# A minibinder interface on a CENP-V/GFA domain-containing protein

The target was a CENP-V/GFA domain-containing protein from Comamonadaceae, possibly represented here by a single domain. Its site comprised a helical stretch rich in hydrophobic and basic side chains, together with neighboring loops and strands.

Target sequence: MSTPHPIRCRCGQVRGALAFPDQALRLVCYCRDCQTAAHALGAPERTVDANGGTAIVASLQSNLAFTQGSDQLACLSLTDKGLYRWYASCCGTPIANTVRRPQMSYVGIVHSCLGESAQQVAQAWPGHFDVNPTHAKGPVAKPGFKALVGTLKIARFVLGARFTGRWRQSPFFRNGSAQPATDVRVLAHAELERARQSV

Starting sequence of the 86-residue minibinder: MSDEELAKEVRKLMKEMFDKKKLEEFIKENPIEEIEEILAALGAMLAWSYEEIKDDEEVMKAFREVVKQYLKLLELLEKKEKEEAQ

The predicted pose of the binder on its target:
């Protein structure tokens, strides 16, 4: 078993760990929504690189545990149908993204809680694939076969969690239900538009 | 990894995920509602992948094989639905 990888927010109040970090996959997402969310949370330069990419480590929600400060976890969504975007309310550090259906137990862990920089996170997970290059602010490699392989690997571990029932073990949902662990703030239209214009 | 090595990885993952005996047992042993939820999740993931690769014909050739397997699973679900509705 590999050593769990520490999770912490920038100010140190939220702490946890990612189990099985060697089974996780790093990706860089250039989508408009990831860029918008970084602006909505503030200090986007800490989250989004010069090309508009957000480094994300994909794993199962059951692999995350918070050992300190879980009462500081907050959730926003850009729209009432968007991803749940989990962050540390104490300092605004992005933590993780989940879908609204707990049976889809994927989690995209944002690099900001996995290390001091996206470069340090890249050293811990040296391979990666790029997704959503259309909204990138600079040149990005074509996704190609890497993106298909990455998606199939994510599908395999999500299906495995579904078959074994591990999807029910999540810090983001209450006891195998669709109820998120905290209230979800959906951005007001004006707030969303300001964040989009900042991208 | 070269594109040839990555294409081999896709075929390996397909064999693991779409093993016929395991899938037939899954369909037999699980209620329709559980099967529907899993297929919905897989379908969403395939839709995400399609949006990334749709303009790359070499990758699309491999992707279409994955979609064919997914469609066979939908057919198995339909058969089970008809059998339980009789």
């Amino acid at each position: 078993m590999s050593t769990p990888h520490p999770i912490r927010c920038r100010c140190g109040q939220v702490r946890g760990a990612l189990a099985f970090p060697d089974q996780a996959l790093r990706l860089v997402c250039y989508c408009r929504d990831c860029q918008t969310a970084a602006h909505a949370l503030g200090a986007p330069e800490r989250t989004v690189d010069a090309n508009g990419g957000t480094a994300i480590v994909a794993s199962l929600q059951s692999n995350l545990a918070f050992t300190q400060g879980s009462d500081q976890l907050a959730c926003l969504s850009l729209t009432d149908k968007g991803l749940y975007r989990w962050y540390a309310s104490c300092c605004g550090t992005p933590i993780a993204n989940t879908v609204r259906r707990p049976q889809m137990s994927y989690v995209g862990i944002v690099h900001s809680c996995l290390g001091e920089s996206a470069q340090q996170v890249a050293q811990a997970w040296p391979g990666h694939f790029d997704v959503n290059p259309t909204h990138a602010k600079g040149p990005v490699a074509k996704p190609g076969f890497k993106a298909l392989v990455g998606t199939l690997k994510i599908a395999r571990f999500v299906l495995g969690a579904r078959f074994t029932g591990r999807w029910r073990q999540s810090p983001f949902f209450r006891n195998g239900s669709a109820q998120p662990a905290t209230d979800v703030r959906v951005l007001a239209h004006a707030e969303l538009e300001r964040a989009r214009q900042s991208v | 990894m070269s594109d040839e090595e990555l294409a081999k990885e896709v075929r390996k993952l397909m064999k693991e995920m779409f093993d016929k005996k395991k899938l037939e047992e899954f369909i037999k042993e699980n209620p329709i509602e559980e099967i529907e939820e899993i297929l919905a999740a897989l379908g969403a993931m395939l839709a995400w992948s399609y949006e990334e690769i749709k303009d790359d014909e070499e990758v699309m050739k491999a992707f279409r094989e994955v979609v064919k397997q997914y469609l066979k699973l939908l057919e198995l679900l339909e058969k089970k639905e008809k059998e339980e509705a009789q």

All structures and outcomes below were computed rather than measured, so real binding may differ.

In the starting model, binder helices 1 and 4 covered target Phe145, Leu148, Val149 and Leu152, while helix 3 reached target Met104, Ile154 and Ala155. Binder Glu16 formed a salt bridge with target Arg156, as did binder Glu34 and Glu37 with target Arg162. In each round, a script introduced a mutation into the template, meaning the best design so far, and the variant was compared with that template.

## 1. p.Glu37His

The p.Glu37His variant was a far poorer predicted binder than the starting design. In helix 3, the glutamate had paired with target Arg162, whereas the histidine variant could not be placed reliably on the target. Histidine is mostly uncharged at neutral pH, so the loss of charge attraction was a plausible cause.

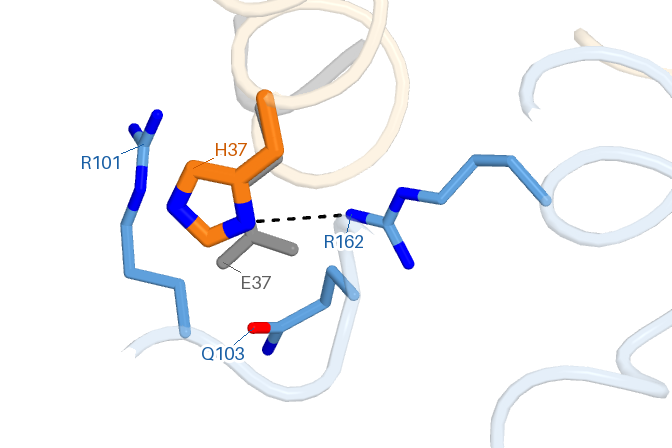
Binder p.Glu37His near target Arg101, Gln103 and Arg162, with the old side chain gray, the new one orange and target residues blue. These views use one predicted model apiece and draw its polar contacts as dashes; the discussion ignores those that don't recur across predictions.

## 2. p.Glu34Ile

The mutation p.Glu34Ile was computed to be strongly unfavorable. Isoleucine at this helix 3 position still lay against target Arg162 but could not reproduce the glutamate's salt bridge. A new contact between binder Val10 and target Phe145 apparently did not compensate.

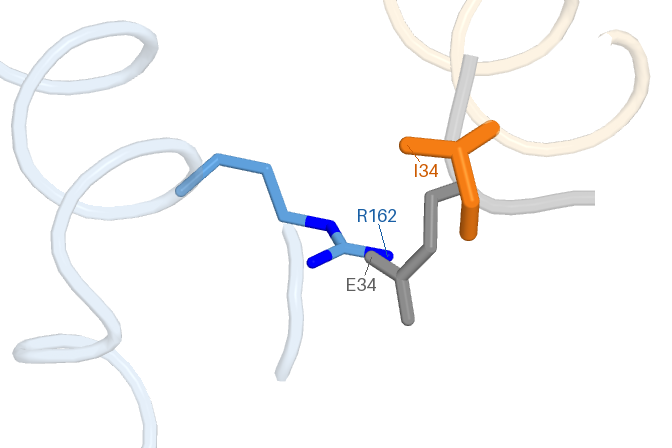
Binder p.Glu34Ile beside target Arg162.

## 3. p.Glu34Asp

With p.Glu34Asp, the design was predicted to bind worse. Aspartate retained the salt bridge to target Arg162, and the penalty was smaller than for isoleucine. This suggested that charge mattered at position 34, and that the longer glutamate presented it with better geometry.

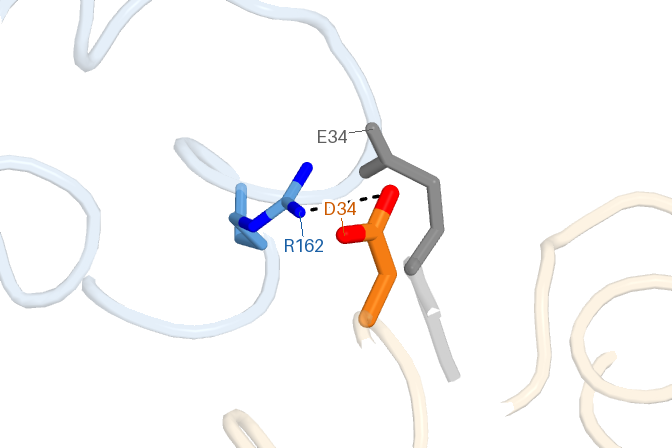
Binder p.Glu34Asp with target Arg162.

## 4. p.Leu13Asn

In helix 1, p.Leu13Asn was predicted to destabilize the complex greatly. Leucine had nestled among target Leu152, Lys153 and Arg156, and no dependable binding mode emerged with asparagine. Lysine and arginine have long aliphatic stems, which probably suited a hydrophobic neighbor better than a short polar amide.

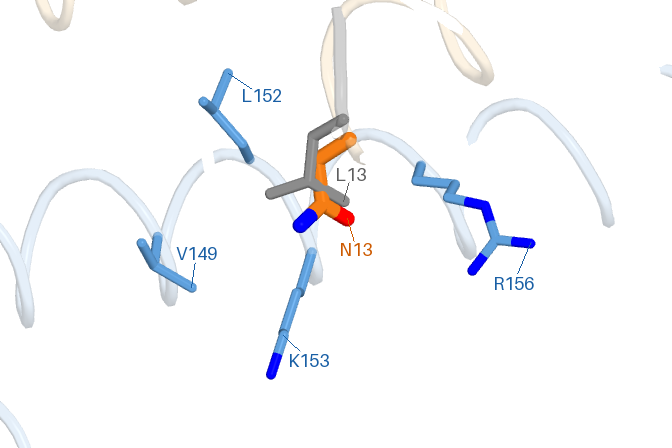
Binder p.Leu13Asn among target Val149, Leu152, Lys153 and Arg156.

## 5. p.Leu42Tyr

Introducing p.Leu42Tyr gave a much poorer predicted binder. This helix 3 leucine had only grazed target Ala155, yet tyrosine left the arrangement of the complex uncertain. So slight a contact did not explain the loss, although the ring may have fitted the available space badly.

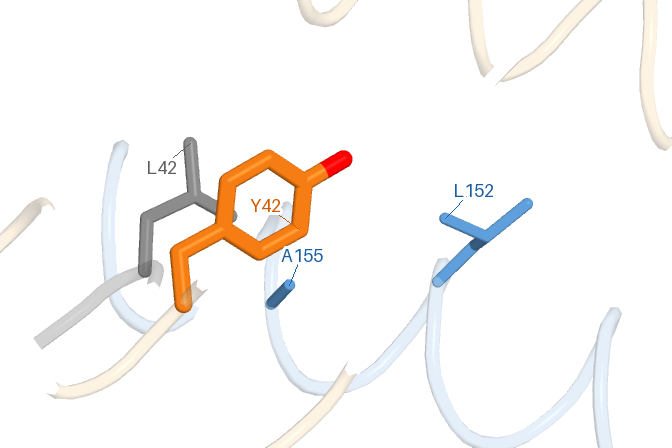
Binder p.Leu42Tyr near target Leu152 and Ala155.

## 6. p.Ala41Met

The p.Ala41Met variant was predicted to bind better and became the template. Alanine, in helix 3, had scarcely reached target Met104, whereas methionine rested against both Met104 and Leu159 of the target. Its long, flexible side chain probably filled hydrophobic space that the methyl group had left empty.

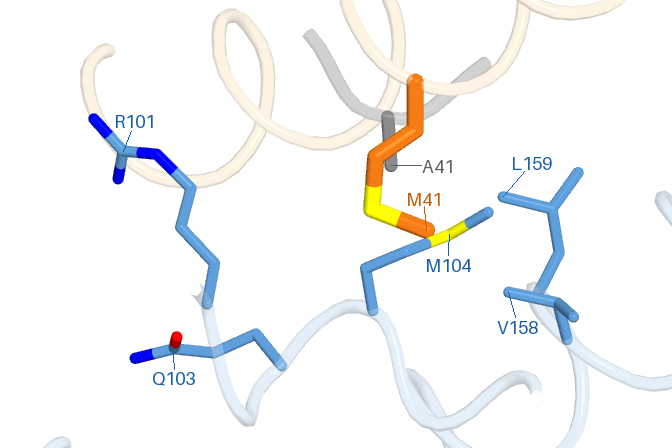
Binder p.Ala41Met with target Arg101, Gln103, Met104, Val158 and Leu159.

## 7. p.Glu9Met

On the template now carrying Met41, p.Glu9Met was computed to be highly unfavorable. The helix 1 glutamate had lain along target Val149 and Lys153, forming a salt bridge with the lysine. The variant had no trustworthy placement, which suggested that a nonpolar chain could not stand in for the charge pair.

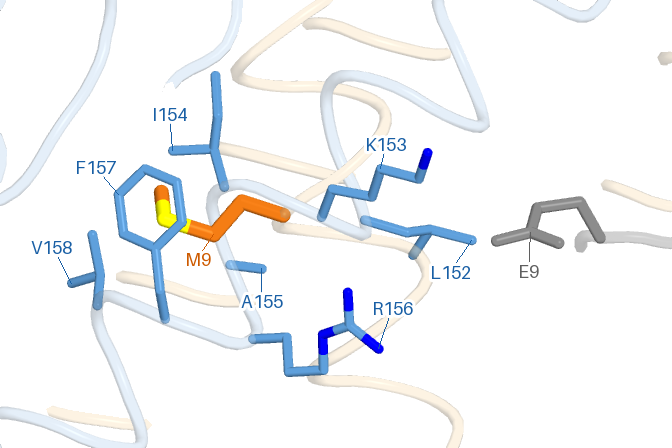
Binder p.Glu9Met, overlaid on the earlier design's pose, with target residues Leu152 through Val158.

## 8. p.Glu34Phe

Predicted binding was far worse with p.Glu34Phe. In this template, the glutamate made only marginal contact with target Arg162, and the phenylalanine variant could not be positioned with confidence. That weak contact alone did not account for the result, but the earlier isoleucine and aspartate variants also pointed to a preference for an acid here.

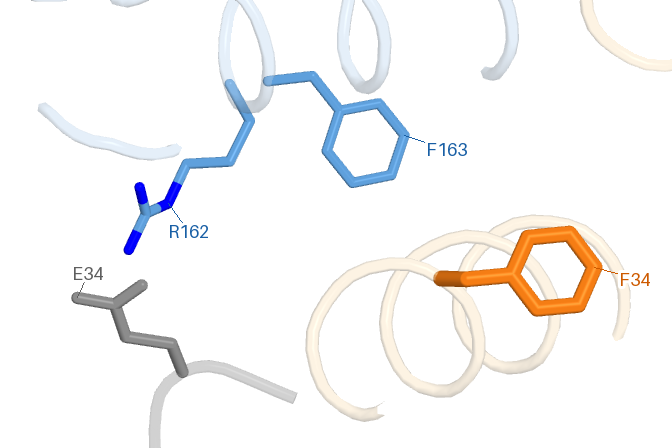
Binder p.Glu34Phe, superimposed on the earlier design's pose, near target Arg162 and Phe163.

## 9. p.Leu13Tyr

The mutation p.Leu13Tyr produced a much poorer predicted binder. Tyrosine kept the leucine's contacts with target Leu152, Lys153 and Arg156, but nearby binder Glu9 lost its packing against target Lys153. Taken with the asparagine result, this implied that position 13 favored a nonpolar side chain of moderate size.

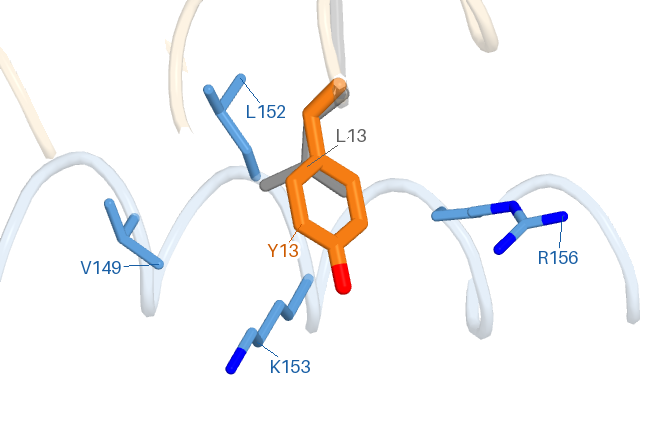
Binder p.Leu13Tyr among target Val149, Leu152, Lys153 and Arg156.

## 10. p.Val10Asp

Severe destabilization of the complex was predicted for p.Val10Asp. Valine in helix 1 had contacted target Leu148, while the aspartate variant yielded no convincing complex. Placing a carboxylate against this hydrophobic surface would probably strip away its water without supplying a compensating partner.

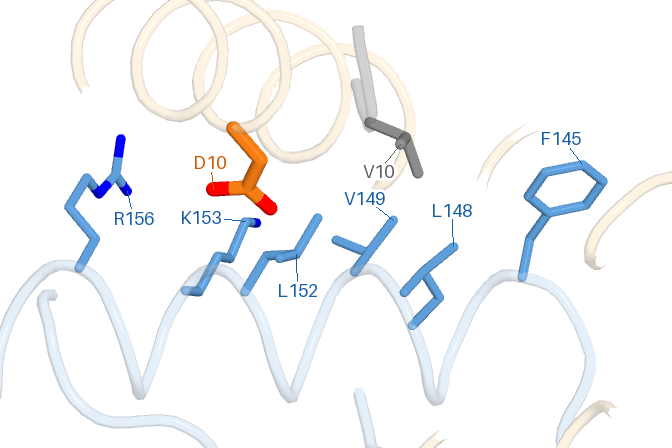
Binder p.Val10Asp, overlaid on the earlier design's pose, with target Phe145, Leu148, Val149, Leu152, Lys153 and Arg156.

## 11. p.Asp56Ile

The loop mutation p.Asp56Ile was computed to be unfavorable. Aspartate had brushed target Gly144; isoleucine lightly touched target Pro143 and Gly144, and binder Ile38 gained contact with target Phe163. Asp56 had paired with target Lys142 in the starting model, so lost electrostatic attraction may have contributed, although that bridge was not evident in the template.

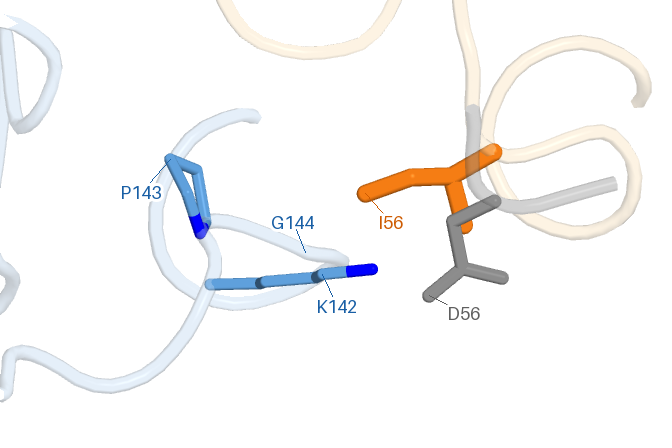
Binder p.Asp56Ile beside target Lys142, Pro143 and Gly144.

## 12. p.Phe63Trp

In helix 4, p.Phe63Trp made the design a poorer predicted binder. Either aromatic ring met target Leu148, and the variant added contact between binder Ile38 and target Phe163. These contacts offered no clear explanation for the decline.

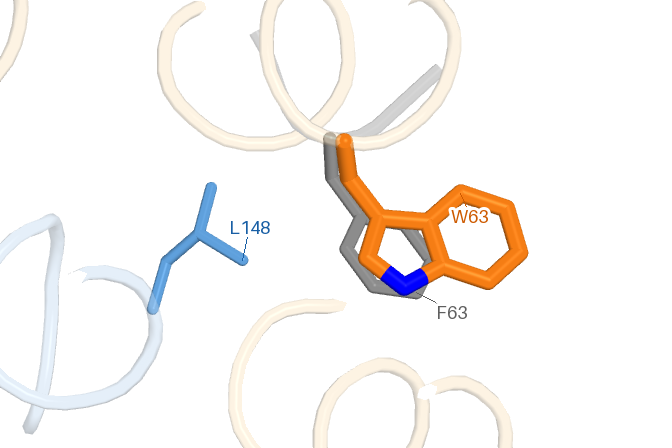
Binder p.Phe63Trp next to target Leu148.

## 13. p.Leu42Met

The p.Leu42Met variant was predicted to bind much worse. Methionine settled against target Leu159, whereas leucine had only skimmed target Ala155, so the loss was not apparent from the contacts. Since tyrosine had also fared badly, leucine's branched shape may have mattered, perhaps for the binder's own packing.

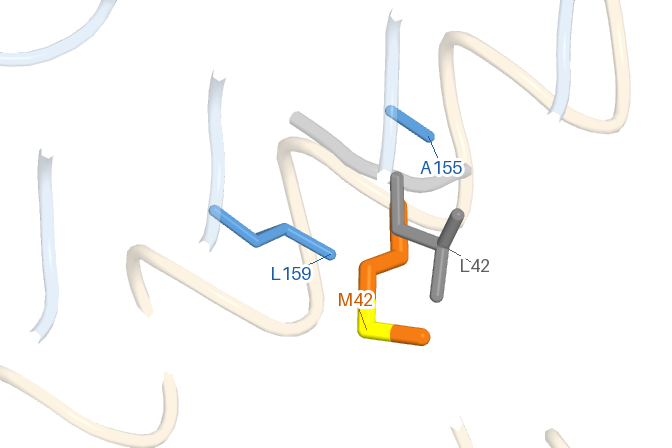
Binder p.Leu42Met with target Ala155 and Leu159.

## 14. p.Glu37Met

The mutation p.Glu37Met was predicted to destabilize the complex substantially. Methionine preserved the glutamate's contact with target Gln103 and reached target Arg101, but gave up the salt bridge to target Arg162. Elsewhere, binder Met45 met target Thr151, and binder Trp48 gained packing and a hydrogen bond with target Asn132. As with histidine, removing the negative charge appeared costly, despite these additions.

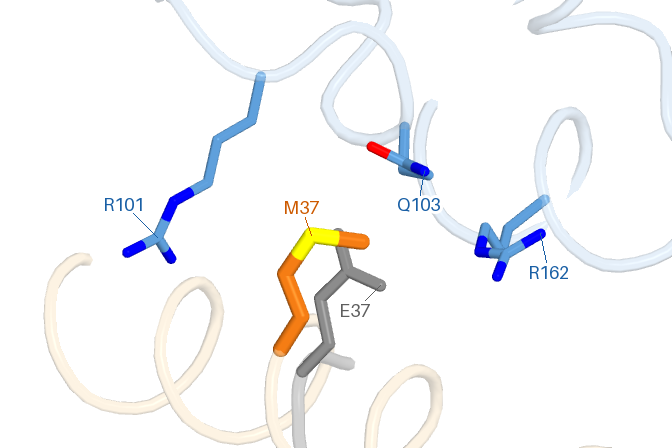
Binder p.Glu37Met near target Arg101, Gln103 and Arg162.

## 15. p.Glu37Asp

With p.Glu37Asp, the design was a better predicted binder, and Asp37 joined Met41 in the template. Glutamate had touched target Gln103 and paired with target Arg162; aspartate formed salt bridges with both Arg101 and Arg162 of the target. The shorter acid seemed to hold its charge where the arginines could share it, consistent with the poor results for uncharged replacements.

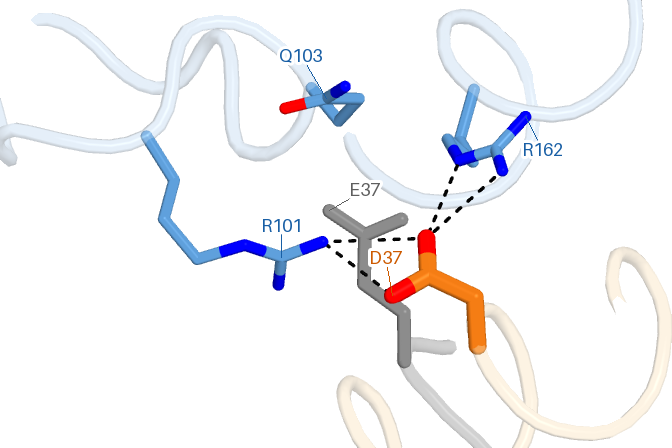
Binder p.Glu37Asp near target Arg101, Gln103 and Arg162.

## 16. p.Trp48Phe

In helix 3, p.Trp48Phe was computed to be very unfavorable. Tryptophan had made no persistent target contact in the template, yet the phenylalanine variant lacked a well-defined binding mode. The contacts left this unexplained, though the larger indole may have supported the binder's structure.

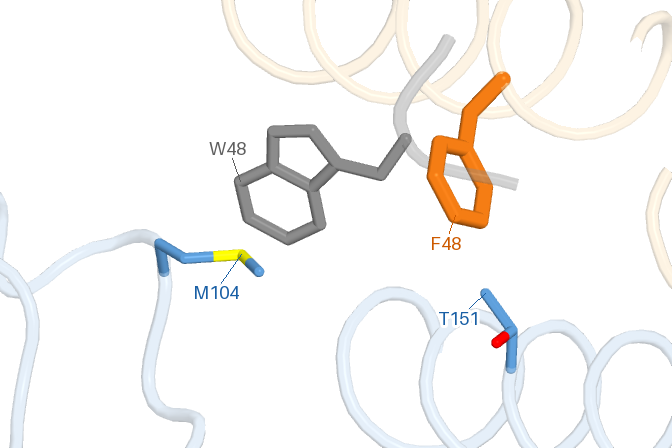
Binder p.Trp48Phe with target Met104 and Thr151.

## 17. p.Met45Phe

The mutation p.Met45Phe was predicted to stabilize the complex and was retained. Phenylalanine in helix 3 kept the methionine's contacts with target Met104, Ile154 and Ala155 and extended to Val158, suggesting that the rigid ring covered this hydrophobic patch more fully.

The surrounding interface also shifted. Binder Trp48 gained packing against target Thr151 and Ile154, and binder Leu13 exchanged target Leu152 for Val149. Binder Met17 and Ser49 lost their packing against target Ala155 and Thr151, respectively. The benefit may therefore have come partly from this rearrangement.

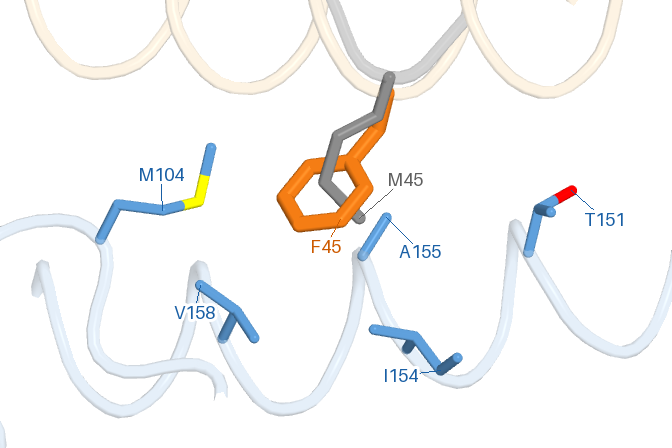
Binder p.Met45Phe among target Met104, Thr151, Ile154, Ala155 and Val158.

## The final design and the target's preferences

The best design carried p.Glu37Asp + p.Ala41Met + p.Met45Phe, on successive turns of helix 3, and was a far better predicted binder than the starting design. Its interface was modelled with confidence.

Final sequence: MSDEELAKEVRKLMKEMFDKKKLEEFIKENPIEEIEDILAMLGAFLAWSYEEIKDDEEVMKAFREVVKQYLKLLELLEKKEKEEAQ

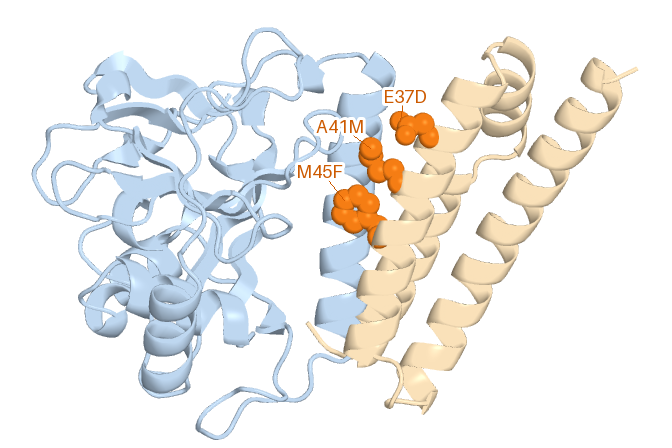
The whole final complex, with the target pale blue, the binder pale orange and side chains that differ from the start shown as orange spheres.

The predictions favored a hydrophobic binding face bordered by acids. On binder helix 3, methionine at position 41 and phenylalanine at 45 suited the patch formed by target Met104, Ile154, Ala155, Val158 and Leu159. Binder Val10 and Phe63 met target Leu148, and a medium-sized aliphatic residue at position 13 suited target Val149, Lys153 and Arg156. Binder Leu6, Val59 and Val66 extended this nonpolar face but were not varied.

Among the acids, the predictions favored glutamate at binder position 9 for target Lys153, glutamate at 34 for target Arg162, and aspartate at 37 for target Arg101 and Arg162. They disfavored removing these charges or that of binder Asp56, placing polar groups at positions 10 and 13, and enlarging Phe63 to tryptophan. Binder Leu42 and Trp48 were also best retained: sparse target contact did not make a residue safe to replace, and added contacts did not by themselves make a better predicted binder.